Engineer: What is the target?

Analyst: A transthyretin-like family protein from Strongyloidea nematodes, possibly just one domain of it. The site centres on two strands, Val101 to Tyr104 and Met124 to Asn126, along with nearby loops and a short helix, Asp107 to Tyr109.

Engineer: The target's sequence is MYQMRLLIIFALAICSSSIRQQSVAVSGRLMCGDRPAAGVKVKLWDEDDGPDPDDVLDEAYTDEGGAFFLKGSERELTNIDPVVKVYHDCDDGILPGQRKVKFYIPDTYISSGSTPKRVFNLGMINLEIIFAKEERVFF

The starting design, a 77-residue minibinder, is DEYEANLALFLRLGEREGISRREARRLFDRLHNAYVLAEGDLRQEIDMAAFADRFAERYRGRPRVYRLFRAFARELQ

Computed backbone of the complex, before any changes:
């Protein structure tokens, strides 16, 4: 009786944790015109109203070919809202601050558990083009 | 990958319309950027053929470009 109650509680905890864990992965390549956008800061965020004010799941700088890969996971009761944030100064001359662009990830790429089952591939994004909803940020 | 296949197709179709490779690449970049942003805004995967067909409407004033996007959409279907 006592041992069976502990086993049931443990099994429920494992199932609950697994059900609430969500993960996502994203890859892409950034260009500035005809050149790779190397050294560009990219961040994978969860934009939902979670309890953690710093909802960064992963971050990196693009490599010499402009490539990046980010993945992350979070335990949360509601669906995560993953977004890739790109901070760059492509075709920006001497203007202060950086251009910020957001790429939300389709919900079908969100996996249950800590290991993403699919990778959302942005393909090749040319940052030279002005995005309608882009912002300018200052650090 | 799907991006590279789509780009290669688009450049071939651009050549048939007499559009330079450089201009065709710029047009594809606009399409692809808009496509990725649209998928993100909807949080849903979008059919590229249907998207390109709608995107073509932006270029009704440029017949060669309009035909290029329409042909691309048809080839993907």

How do they meet?

Analyst: Mainly through the binder's second helix and the loop after it, with a contact from the first helix. All structures and binding effects here are computed predictions, not measurements. Each mutant is compared with the parent, the best design so far.

Engineer: Take E17L. The binder's Glu17, in the first helix, has no stable target contact.

Analyst: The mutation is predicted to be deleterious. Leu17 makes no stable contact either, but the binder's Asp29 and Asn33 lose their hydrogen bonds to the target's Asn126, while a few contacts form elsewhere. The effect seems indirect, and the starting design remains the parent.

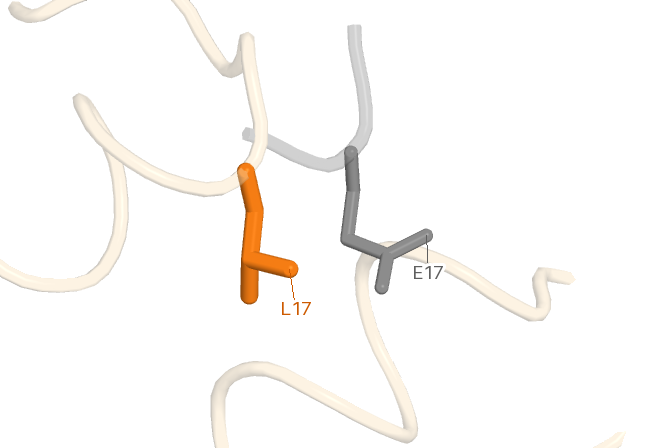
E17L, with no target residue near enough to draw; close-ups show old side chains in gray, new ones in orange and target residues in blue. In every panel, a dashed line is a polar contact in that particular model; the description keeps to bonds found in a majority of the models.

Engineer: What about G40V? Gly40, in the second helix, only grazes the target's Tyr104.

Analyst: It is predicted to be strongly deleterious. Val40 rests against the target's Phe103 and Phe120, but the binder shifts, and its Tyr3 and Asp29 lose hold of the target's Met124 and Asn126, respectively. The original pose probably leaves little room for a side chain here.

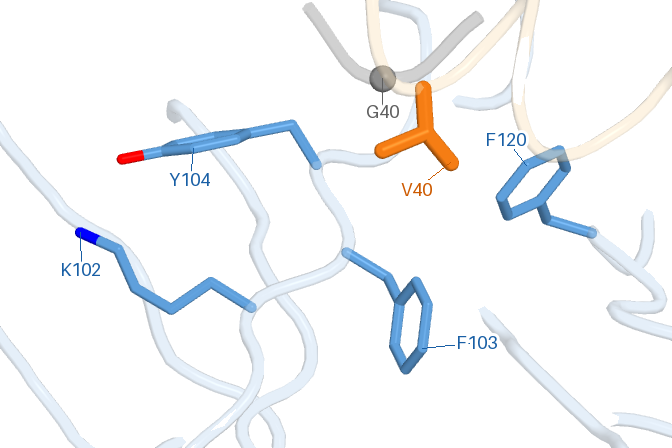
G40V beside the target's Lys102, Phe103, Tyr104 and Phe120.

Engineer: Consider D29N, V36L and Q44N together. Asp29 hydrogen-bonds to the target's Asn126, Val36 lies against its Phe103 and Ile125, and Gln44, in the loop, brushes its Pro106.

Analyst: This combination is predicted to be highly deleterious, and no reliable binding arrangement emerges. Leucine may crowd the space valine fills, or the lost charge at 29 may matter, but the three effects cannot be separated.

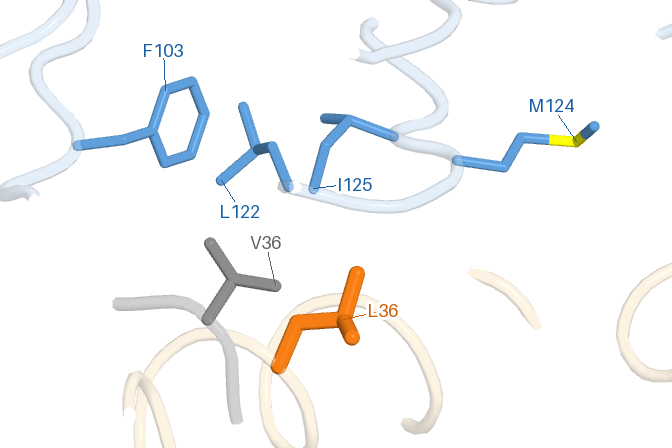
V36L among the target's Phe103, Leu122, Met124 and Ile125.

Engineer: And E4F, R43T and E45P? Glu4 hardly reaches the target's Met124. Arg43 forms a salt bridge with its Asp81, leans on Tyr104 and Asp107, and shares a backbone hydrogen bond with Asp107. Glu45 hydrogen-bonds to the target's Thr108, touches Tyr109 and pairs with Arg118.

Analyst: Together they are predicted to be severely deleterious, leaving the binder's placement uncertain. Neither threonine nor proline can form those salt bridges, and proline restricts the backbone. Either could unsettle the loop, although a role for Phe4 cannot be excluded.

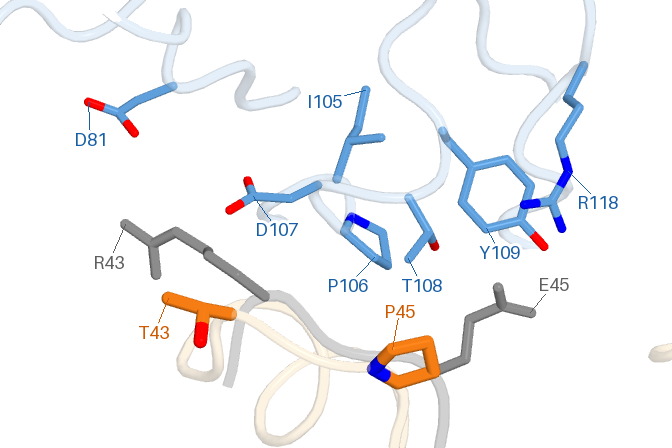
R43T and E45P near the target's Asp81, Asp107, Thr108, Tyr109 and Arg118.

Engineer: How does E39M fare? Glu39, in the second helix, lies at the fringe of the target's Pro106 and Phe120.

Analyst: E39M is predicted to be beneficial, and this mutant becomes the parent. Met39 settles against Phe120. A flexible, nonpolar side chain of moderate size probably suits that aromatic ring better than a carboxylate, which prefers water.

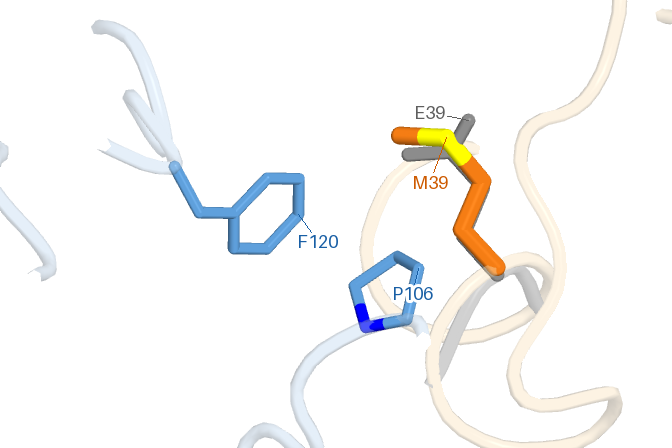
E39M beside the target's Pro106 and Phe120.

Engineer: What of Y3V, R25D and V36G? Tyr3, in the first helix, covers the target's Gly123 and Met124. Arg25 skims Met124, and Val36 sits against the target's Phe103 and Ile125.

Analyst: The set is predicted to be strongly deleterious, with no dependable model of the complex. It shrinks two packing side chains, reverses a charge and puts flexible glycine into a helix. Any of these could contribute.

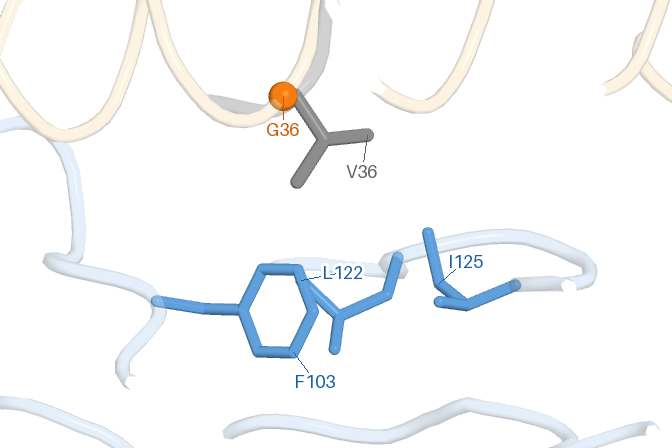
V36G, overlaid on the earlier design's pose, with the target's Phe103, Leu122 and Ile125.

Engineer: Suppose R43F comes alone, replacing the arginine that pairs with the target's Asp81 and contacts Tyr104 and Asp107.

Analyst: That is predicted to be deleterious by a wide margin. Phe43 keeps the backbone hydrogen bond to Asp107 but loses the salt bridge and the packing. Arginine's long stem and charged tip apparently do work that a ring cannot.

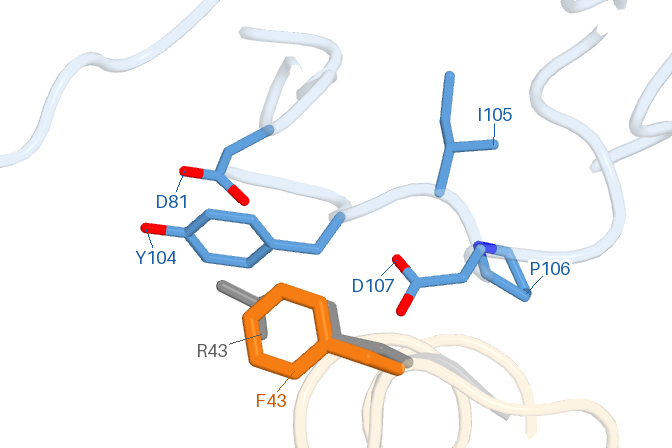
R43F with the target's Asp81, Tyr104, Ile105, Pro106 and Asp107.

Engineer: And Y3F, where tyrosine lies over the target's Gly123 and Met124?

Analyst: This mutation is predicted to be beneficial and joins E39M in the parent. Phe3 touches the same two residues, so the contacts alone do not explain the gain. Perhaps the ring supplies the useful packing, while the hydroxyl is costly to shield from water.

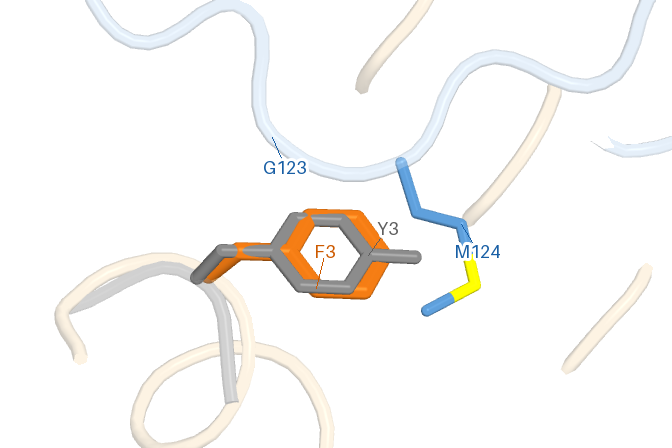
Y3F against the target's Gly123 and Met124.

Engineer: What does Q44R do? The binder's Gln44 has only a glancing contact with the target's Pro106.

Analyst: It is predicted to be neutral, so the parent keeps glutamine. Arg44 is just as loosely associated with Pro106, and its charge finds no partner on the target.

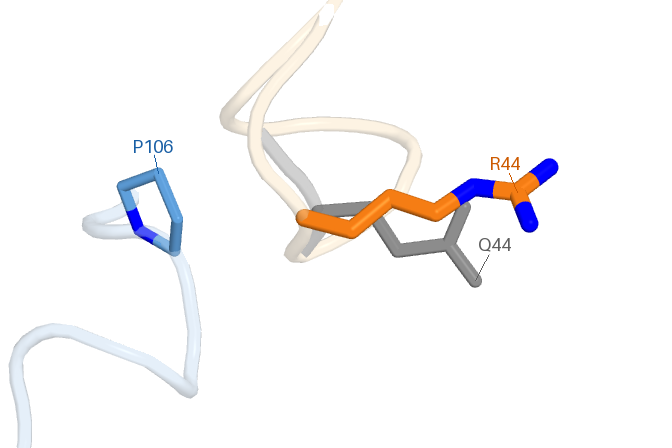
Q44R near the target's Pro106.

Engineer: Take R43W. In this parent, Arg43 pairs with the target's Asp81, rests on Tyr104 and bonds to the backbone of Asp107.

Analyst: Tryptophan is predicted to be highly deleterious. It lies against the target's Asp81 and Pro82, giving up the salt bridge, the Tyr104 contact and the backbone bond. As with phenylalanine, aromatic bulk seems a poor substitute for a positive charge beside an aspartate.

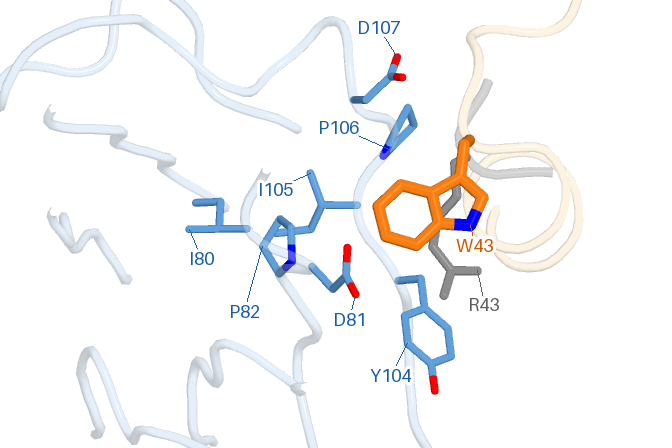
R43W among the target's Asp81, Pro82, Tyr104 and Asp107.

Engineer: How about F3L, R30Y and G40Y? Phe3 covers the target's Gly123 and Met124, while Arg30 and Gly40, both in the second helix, just reach its Ile129 and Tyr104, respectively.

Analyst: The trio is predicted to be severely deleterious, and the binder finds no convincing position. Given the valine result, crowding at 40 is a reasonable suspect, but the other mutations may contribute.

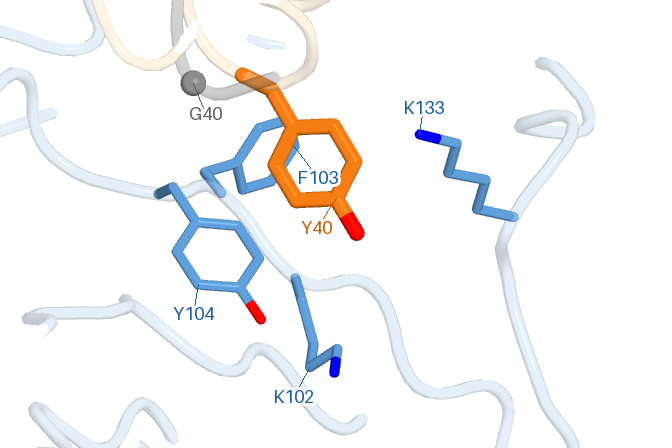
G40Y with the target's Lys102, Phe103, Tyr104 and Lys133.

Engineer: And R30I alone, at that faint contact with the target's Ile129?

Analyst: The effect is predicted to be neutral, and the parent stays. Ile30 does pack against Ile129, and the binder's Arg26 and Asp41 gain salt bridges to the target's Glu128 and Lys133, respectively. Why these additions bring no clear advantage is not evident.

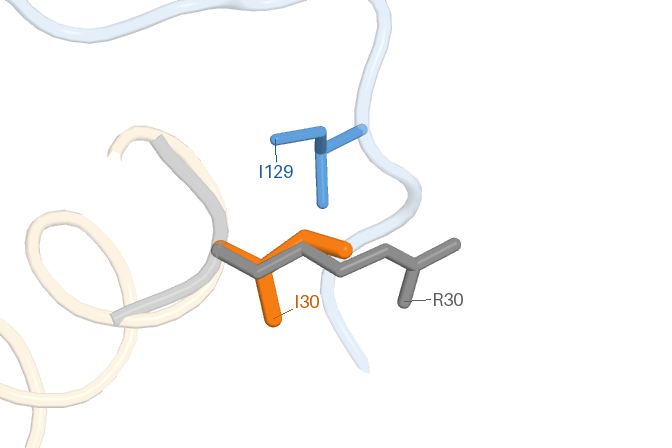
R30I beside the target's Ile129.

Engineer: Consider H32F. His32, in the second helix, hydrogen-bonds to the backbone of the target's Leu122.

Analyst: H32F is predicted to be strongly deleterious. Phe32 spreads over the target's Leu122, Gly123, Met124 and Ile125, but its ring cannot make that bond. It probably covers a polar backbone group without satisfying it, a cost the extra packing does not repay.

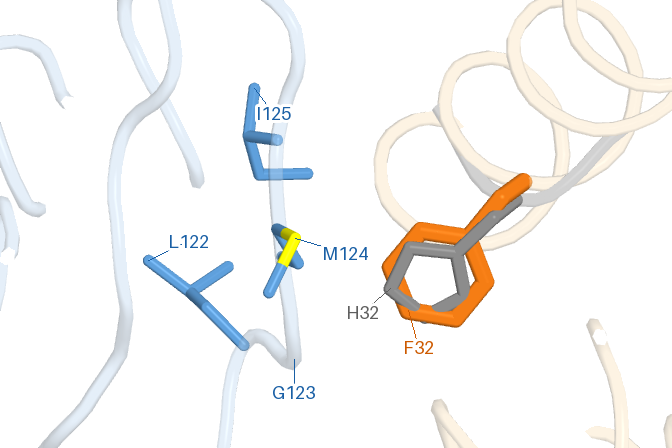
H32F along the target's Leu122, Gly123, Met124 and Ile125.

Engineer: What about A5P, S20A and L37Q? Ala5, in the first helix, and Ser20, in a loop, make no lasting target contacts. Leu37, in the second helix, lies against the target's Phe103 and Phe131.

Analyst: This mutant is predicted to be beneficial, and all three mutations enter the parent. Gln37 keeps both aromatic contacts and adds a hydrogen bond to the backbone of the target's Lys102. The binder's Arg30 and Arg43 also gain packing against the target's Ile129 and Asp107, respectively. Pro5 and Ala20 still make no lasting contacts. Glutamine's amide pairing with the strand is a plausible explanation, but no mutant isolates it.

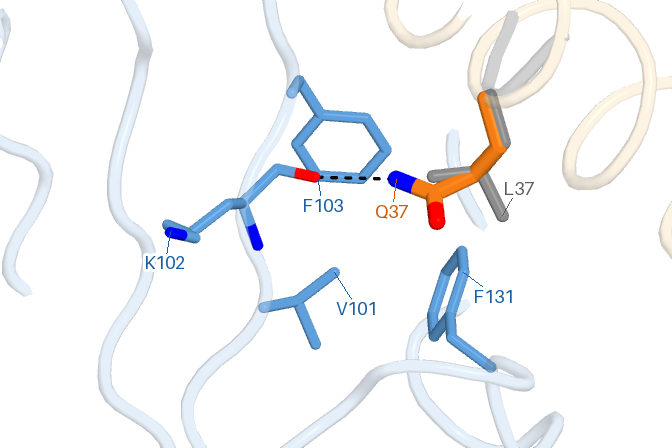
L37Q with the target's Val101, Lys102, Phe103 and Phe131.

Engineer: How does M39Y compare, given that Met39 rests on the target's Phe120?

Analyst: It is predicted to be markedly deleterious, a large drop. Tyr39 contacts both Pro106 and Phe120 on the target, but the binder's Glu45 loses its hydrogen bond to Thr108 and its packing with Tyr109. The big, rigid ring may displace the neighbouring binder loop.

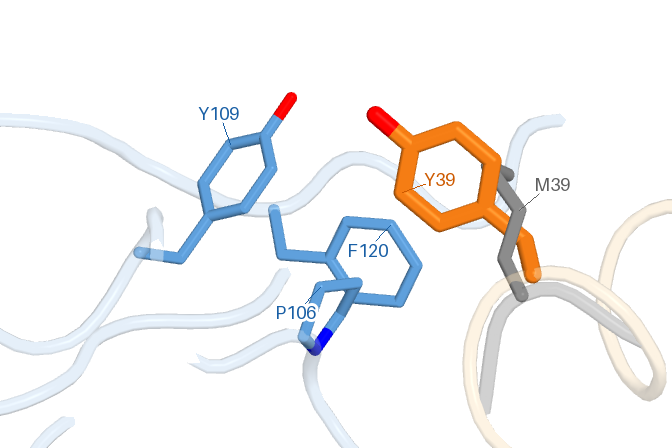
M39Y near the target's Pro106, Tyr109 and Phe120.

Engineer: And G40F by itself, where glycine skims the target's Tyr104?

Analyst: Phenylalanine is predicted to be severely deleterious, with no trustworthy placement of the binder. Together with the valine and tyrosine mutants, this suggests the helix approaches the target too closely here to accept bulk.

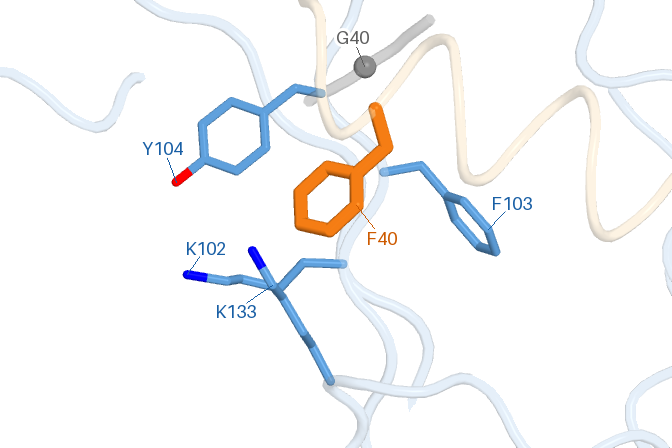
G40F with the target's Lys102, Phe103, Tyr104 and Lys133.

Engineer: What happens with M39I, again replacing the methionine on the target's Phe120?

Analyst: This one is predicted to be neutral, so methionine stays. Ile39 touches the target's Pro106 as well as Phe120. Being nonpolar and similar in size, it probably fills the space about as well.

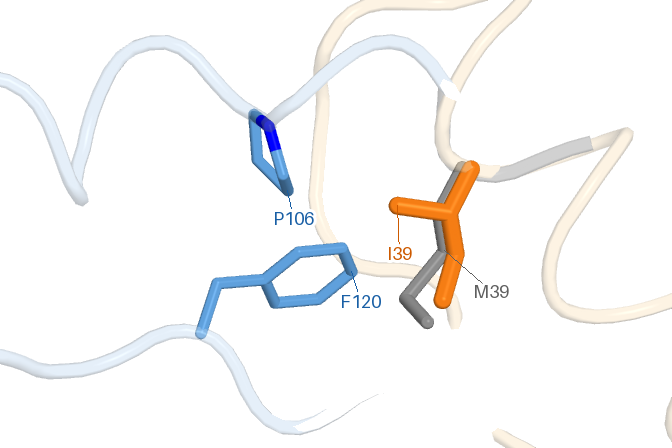
M39I beside the target's Pro106 and Phe120.

Engineer: Take R30L, R43H and E45S. Arg30 now lies against the target's Ile129. Arg43 engages its Asp81, Tyr104 and Asp107, and Glu45 its Thr108, Tyr109 and Arg118.

Analyst: The combination is predicted to be strongly deleterious. Leu30 retains the Ile129 contact. His43 keeps the Tyr104 packing and backbone bond, but offers Asp81 only a hydrogen bond. Ser45 scarcely reaches the target, and the binder's Val36 loses a contact with the target's Leu122. Losing both loop salt bridges is a likely cause, though the mutations' shares are unknown.

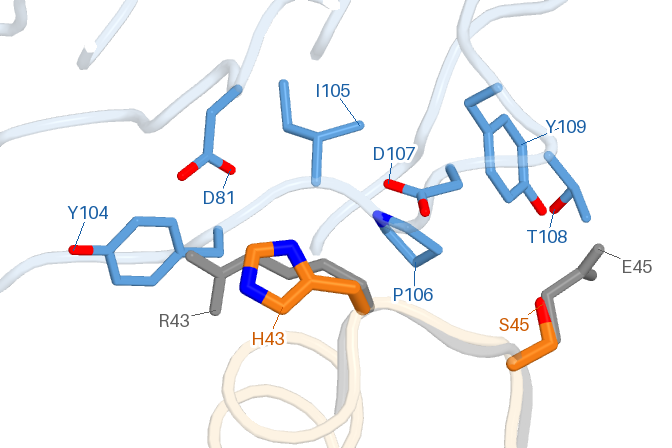
R43H and E45S near the target's Asp81, Tyr104, Asp107, Thr108 and Tyr109.

Engineer: Which design is best overall?

Analyst: The one carrying Y3F, A5P, S20A, L37Q and E39M. It is predicted to bind far better than the start, with a confidently modelled interface. Its sequence is DEFEPNLALFLRLGEREGIARREARRLFDRLHNAYVQAMGDLRQEIDMAAFADRFAERYRGRPRVYRLFRAFARELQ

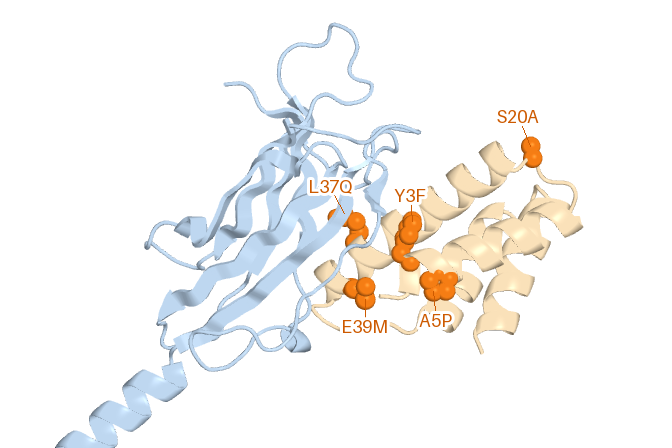
The final complex, with the target pale blue, the binder pale orange and side chains that differ from the start as orange spheres.

Engineer: So what does this target want from a binder?

Analyst: The predictions favor a close-fitting helix that combines nonpolar packing with backbone hydrogen bonds. They favor phenylalanine at binder position 3 over the target's Gly123 and Met124, methionine or isoleucine at 39 against its Phe120, and glycine at 40. His32 should keep its bond to the target's Leu122, and Arg43 its salt bridge to the target's Asp81.

The best model also has Val36 against the target's Phe103, Leu122 and Ile125, Asp29 and Asn33 bonded to its Asn126, Gln37 bonded to its Lys102 backbone, and Glu45 paired with its Arg118, though none of these was changed alone. Binder positions 30 and 44 tolerate some variation. The predictions argue against bulk at 40, tyrosine at 39, and trading the polar partners at 32 or 43 for hydrophobic rings, even when those rings touch more of the target.